Mutating a minibinder against an XRE family transcriptional regulator

The binder covers a largely helical surface, with a few adjoining loops, in the N-terminal half of the target sequence, which comes from an Actinomycetes XRE family transcriptional regulator. The binder itself has 74 residues and two helices. All structures and binding effects described here are computed predictions, not laboratory measurements.

Target: MARAHISEARKLAKHVKGESAAYGTLFGQGNADIHACAVELEIGEPGKAAREGSELVIPKQVAPPRASHHWQDTARAWLMAGQPSKALDALAVARKITPQYTRLHPGVLETLRGIAVTERRKTDSLSNFAGWVGMKL

Starting binder: SEERREKIREEYAEIMEEFLEEVQEIGEEAQERIEESGGDEEEIEEIEEEAMEKVWEADEEAWEEKDEVLERHR

Predicted starting complex, target first:
Amino acid sequence: MARAHISEARKLAKHVKGESAAYGTLFGQGNADIHACAVELEIGEPGKAAREGSELVIPKQVAPPRASHHWQDTARAWLMAGQPSKALDALAVARKITPQYTRLHPGVLETLRGIAVTERRKTDSLSNFAGWVGMKL
Amino acid sequence: SEERREKIREEYAEIMEEFLEEVQEIGEEAQERIEESGGDEEEIEEIEEEAMEKVWEADEEAWEEKDEVLERHR
């Protein structure tokens, strides 16, 4: 039943397409999709949030800090799902979208620390990202 | 708990329904203005940019409501 509420929100976004809805879809669908992933993560479904979040194509109409935050959330979801290399990949996407926003975000530092613990050893990519944000591993 | 998760999802669906209704209104207003513009490319770009900013503001309000939902169910 809970999945039905999120599915209903997505269906409502699609129904808006039927009339002058092209501009509504253009301006709101990406934000609605990001919200759906964020809800799944906050209610304890990190595997679903990570998979759906990684597959999401975020249109240019979504504000860059919002898009970057989505990839930070997806990284946290991958880490919670036990996939630290995928978590690091998602952080790299966030970094590419908004480098300074990502570099300064406390949640990024927390996610990077969790990746380091989970991987047990420091890979080159992890060490390079940690150095970029100023974190000592 | 699963009961907590279900309540959160239900309240989020209400927030998203309101967000999408507002976005629909923004899109309809923008389309009306675009039709009135007579196809002027610079005017259309301004209308679309203004509509986008309104969507971004509505999106920020939806996120604030989401945070309130999470706080109520802590």

Each round mutates the baseline, meaning the best design so far, and is compared with it.

1. E10→H/M52→H/W56→Y alters both binder helices. E10 has no lasting target contact, M52 lies against target F27 and Q61, and W56 rests on target A63 while hydrogen bonding to the Q61 backbone. The set is predicted to underperform the baseline. The variant cannot be placed reliably, so its contacts are unknown. Disturbing the nonpolar contacts at 52 and 56 is a plausible cause, but no mutation is isolated.

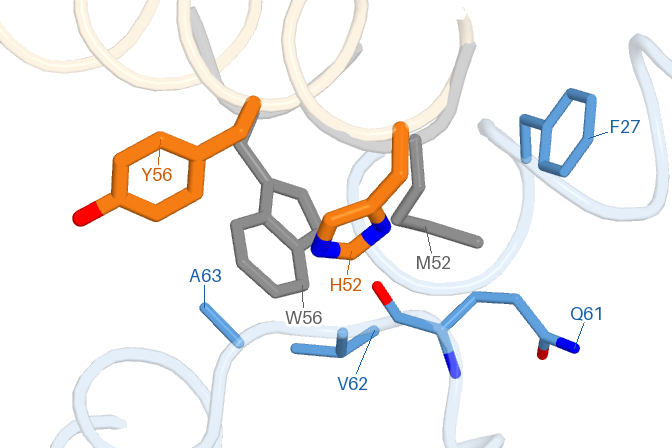
M52→H/W56→Y near target F27, Q61, V62 and A63, with the variant laid onto the earlier pose; in the close-ups, old side chains are gray, new ones orange and target residues blue. Dashes in these pictures mark polar contacts in a single prediction; the discussion ignores those that don't recur across predictions.

2. E17→A removes a helix 1 charge that has no regular partner on the target. The binder is predicted to bind about as tightly as before. The alanine also makes no lasting contact, suggesting that this position contributes little. The baseline keeps E17.

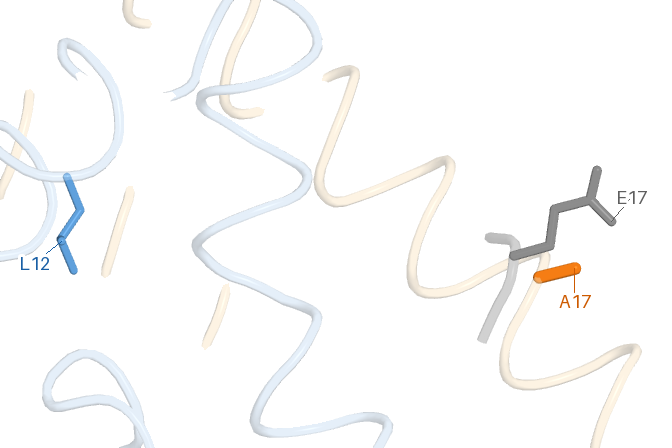
E17→A, with target L12.

3. W63→D replaces a helix 2 tryptophan that lies against target I34, H35, A38 and R66 and hydrogen bonds to H35. Predicted association is disfavored relative to the baseline. No dependable placement emerges. In this design, a short, charged aspartate probably cannot make up for the ring's broad contact, and W63 stays.

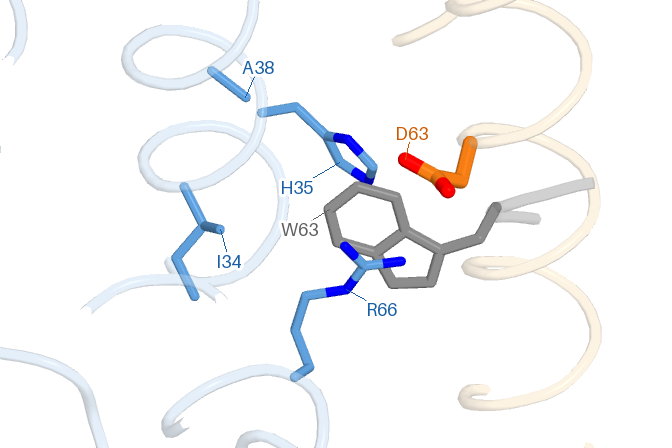
W63→D, with target I34, H35, A38 and R66.

4. E35→R reverses the charge at a helix 1 position with no consistent target contact. Predicted affinity is essentially unchanged. The binder shifts, and the arginine only grazes target loop residues G18 and E19, apparently too lightly to matter. The mutation is not kept.

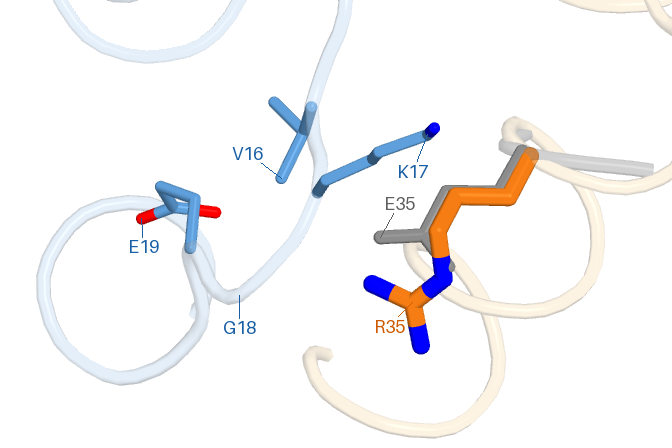
E35→R near target V16, K17, G18 and E19, with the old binder laid onto the new pose.

5. R5→K/G27→A/E48→Y again involves both helices. Binder R5 touches target I43 and hydrogen bonds to its backbone, G27 skims target Y23 and G24, and E48 leans on target Y23. The set is predicted to outperform the baseline and replaces it. In a shifted pose, K5 retains I43 and forms a salt bridge with target E45, A27 brushes target G24 and F27, and Y48 spans target H5, E8, A9, L12 and F27. Binder E41 also pairs with target R10. The tyrosine's broad contact may help, as may alanine's greater helix propensity, but the credit belongs to the whole set.

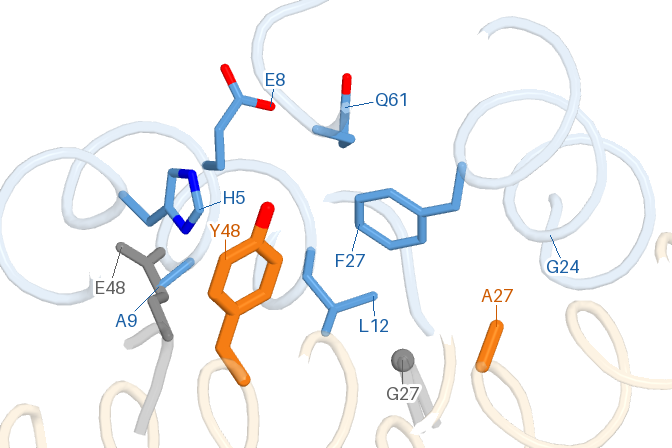
E48→Y/G27→A, with target H5, E8, A9, L12, G24, F27 and Q61.

6. E41→R/A62→R/W63→D changes helix 2. Binder E41 forms the salt bridge with target R10, A62 just reaches target H35, and W63 covers target I34, H35, A38 and R66. With these mutations, the binder is predicted to bind far less tightly, and the baseline stands. Its position on the target is uncertain. The new arginines could repel target R10 and R66, compounding the loss of the tryptophan, although these effects cannot be separated.

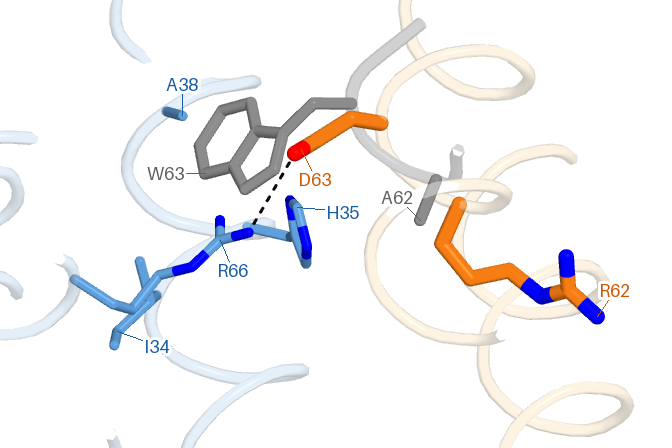
W63→D/A62→R, with target I34, H35, A38 and R66.

7. Q24→Y replaces a helix 1 glutamine that touches target A21 and hydrogen bonds to the backbone of target G24. For this variant, predicted association is less favorable than for the baseline. The tyrosine finds no stable partner, and binder Y48 loses target E8. A bulky ring may fit poorly where the flexible amide meets the backbone. Q24 is retained.

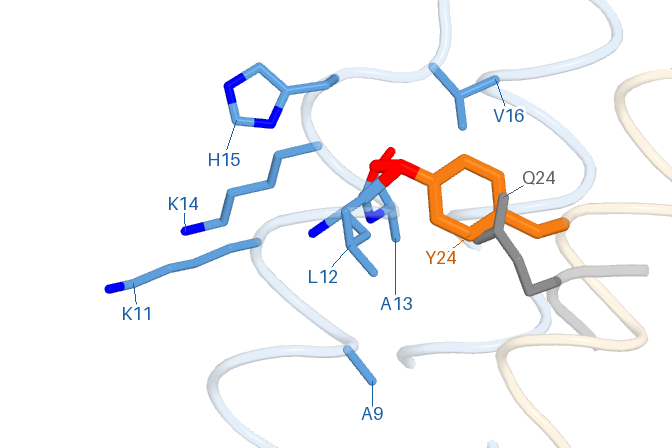
Q24→Y, with target A9 and K11 through V16.

8. A30→M lengthens a helix 1 side chain that only grazes target L12. The mutation improves predicted affinity and joins the baseline. Methionine settles against target L12 and F27, and binder V23 gains contact with target G24, while Y48 loses target A9. The flexible, nonpolar chain probably fills space that alanine leaves open.

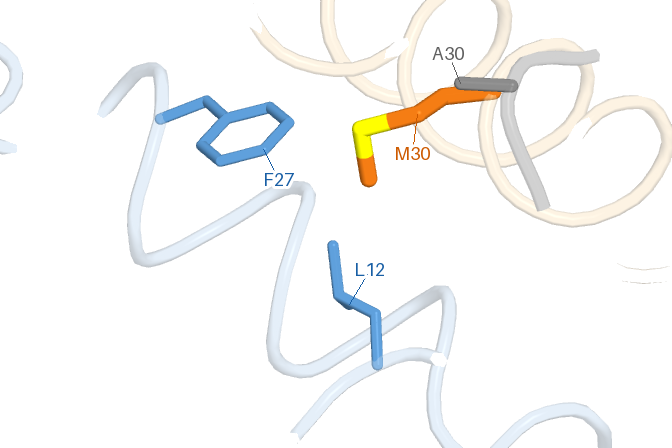
A30→M, with target L12 and F27.

9. Q24→G/V55→S/A62→S changes positions on both helices. In this baseline, binder Q24 hydrogen bonds to target S20, V55 touches target F27, and A62 lightly meets target H35. The set is predicted to roughly match the baseline and is not adopted. The pose moves: binder G24 loses contact, S55 still reaches F27, and S62 hydrogen bonds to H35. Binder E35 gains a salt bridge with target K17, while A27 leaves target Y23 and F27. Gains and losses may cancel.

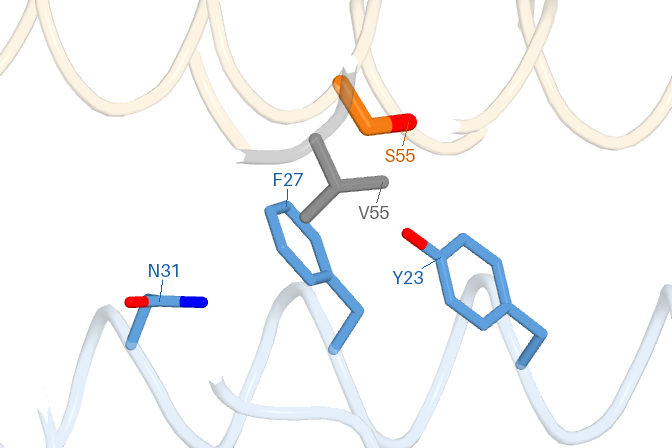
V55→S, with target Y23, F27 and N31.

10. A62→M enlarges the helix 2 alanine at the edge of target H35. The binder is now predicted to bind much less tightly. Methionine does reach H35, but the binder repositions, losing the contacts of V23, Q24 and A27 with target G28, S20 and Y23, respectively. Round 9 tolerates some of the same losses, so the contacts do not explain the size of the drop. A62 stays.

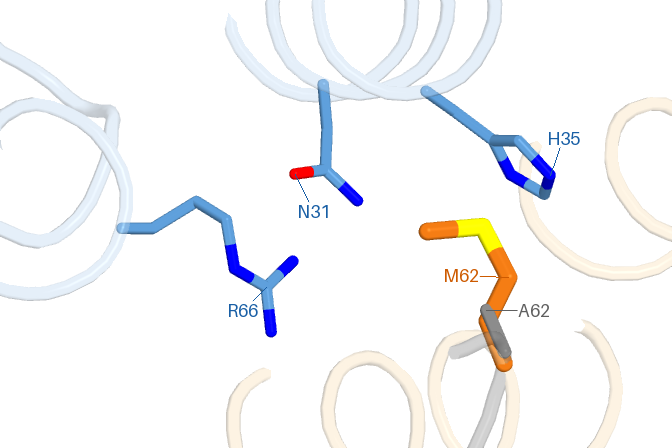
A62→M, with target N31, H35 and R66.

11. A27→D puts a charge on helix 1 where alanine sits against target Y23 and F27. Predicted association is strongly disfavored relative to the baseline. In an altered pose, the aspartate touches target G24 and hydrogen bonds to its backbone, but binder M30 loses target F27 and V23 loses target G28. Taking a carboxylate out of water beside aromatic rings probably costs more than the hydrogen bond returns. A27 is retained.

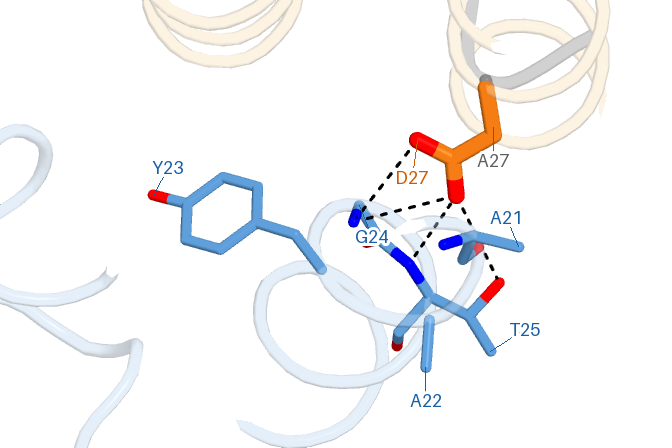
A27→D near target A21, A22, Y23, G24 and T25, with the old binder laid onto the new pose.

12. M16→I exchanges a helix 1 methionine that rests on target A32 and H35. The mutation improves predicted affinity and is carried forward. Isoleucine touches the same residues, and binder Y12 loses target H35, so the contacts offer no clear explanation. A less flexible side chain may give up less freedom on binding.

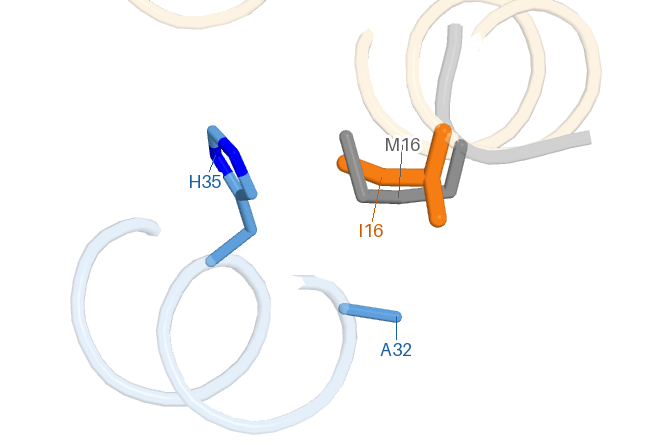
M16→I, with target A32 and H35.

13. K54→E reverses a helix 2 charge that has no persistent target contact. The variant is predicted to perform about as well as the baseline, which keeps K54. The glutamate also stays clear of the target, which probably explains the neutral result. Elsewhere, binder E41 gains a salt bridge with target R3, while I44 loses target A9 and A13.

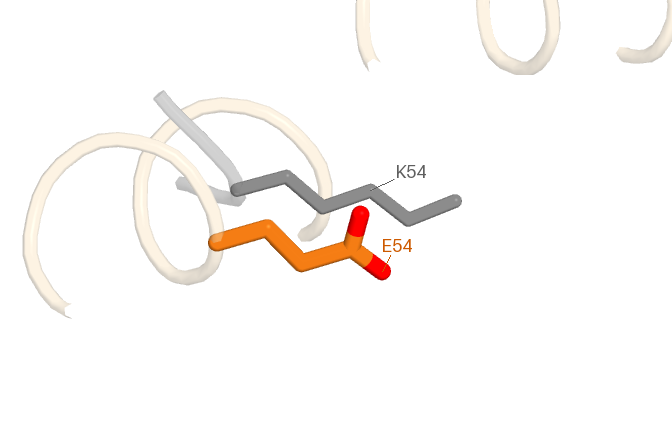
K54→E, with no target residue close enough to be drawn.

14. Q31→V/A62→M/W63→D combines a helix 1 mutation with two seen earlier. Binder Q31 touches target E19, S20 and Y23 and hydrogen bonds to the S20 backbone, A62 skims target H35, and W63 covers target I34, H35 and A38. With this set, the binder is predicted to bind about as tightly, and the baseline is unchanged. V31 meets target V16 and S20, M62 meets H35, and D63 forms a salt bridge with target R66. The earlier penalties at 62 and 63 therefore seem to depend on context. The aspartate may make room for methionine, but V31 and the newer baseline could also matter.

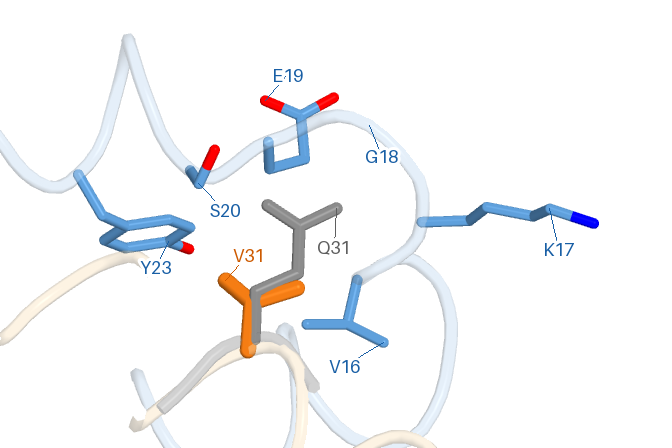
Q31→V, with target V16, K17, G18, E19, S20 and Y23.

15. M30→A shortens the binder methionine that lies against target F27. Predicted association is far less favorable than for the baseline. Alanine loses F27 and makes only a glancing contact with target L12. Together with round 8, this supports the inference that position 30 needs nonpolar reach. M30 stays.

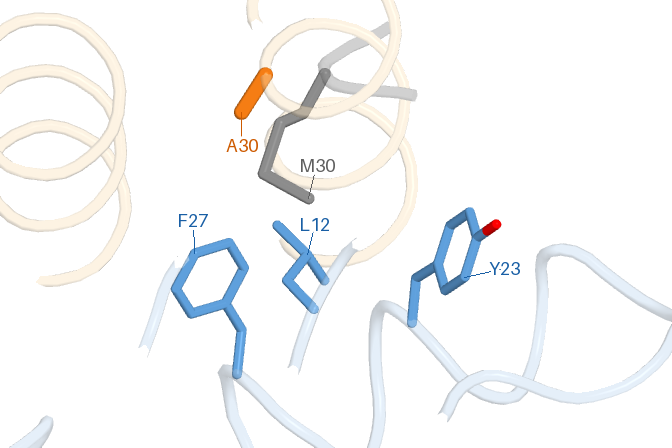
M30→A, with target L12, Y23 and F27.

16. Q31→Y replaces the binder glutamine that contacts target E19, S20 and Y23 and hydrogen bonds to the S20 backbone. The mutation leaves predicted affinity about where it is and is not kept. Tyrosine reaches target L12, Y23 and F27, but binder Y48 loses F27, L20 loses target A32, and E28 loses target S20. The ring appears to trade existing contacts for new ones.

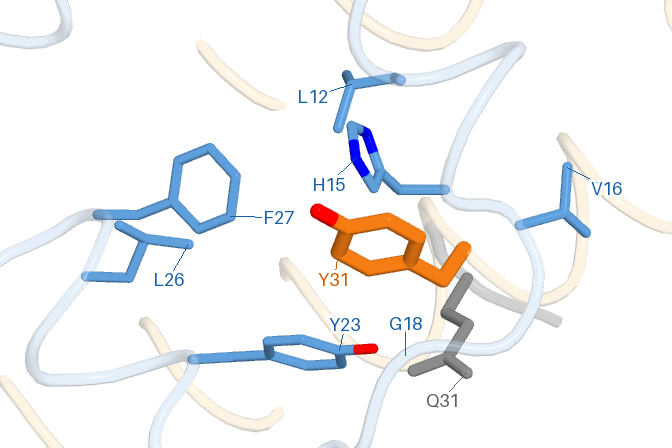
Q31→Y, with target L12, H15, V16, G18, Y23, L26 and F27.

The best design is the one from round 12, carrying R5→K/M16→I/G27→A/A30→M/E48→Y. It is predicted to bind far better than the starting binder, and its interface is modelled with confidence.

Final binder: SEERKEKIREEYAEIIEEFLEEVQEIAEEMQERIEESGGDEEEIEEIYEEAMEKVWEADEEAWEEKDEVLERHR

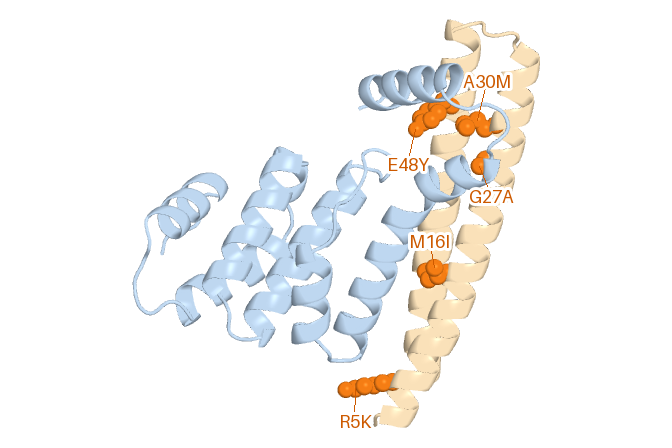
The final complex, with the target in pale blue, the binder in pale orange and side chains that differ from the start as orange spheres.

The predictions favor a nonpolar cluster around target F27, formed by binder V23, A27, M30, Y48 and M52. The clearest preference is for a long, nonpolar side chain at binder position 30. Position 27 suits a small, uncharged residue, and tyrosine at 48 extends coverage to target H5, E8 and L12, although its separate contribution is untested. Against target A32 and H35, isoleucine at position 16 is favored over methionine.

Farther along the interface, binder W63 covers target I34, H35 and A38, with a small residue beside it at 62. Polar contacts flank the nonpolar ones: binder K5, R9 and D59 pair with target E45, E40 and R66, respectively, and Q24 hydrogen bonds to the target S20 backbone.

The predictions argue against aspartate at binder position 27, alanine at 30 and tyrosine at 24. They also disfavor methionine at 62 or aspartate at 63 as lone mutations, though the pair is tolerated alongside V31. The mutations tried at 17, 31, 35 and 54 offer no predicted gain.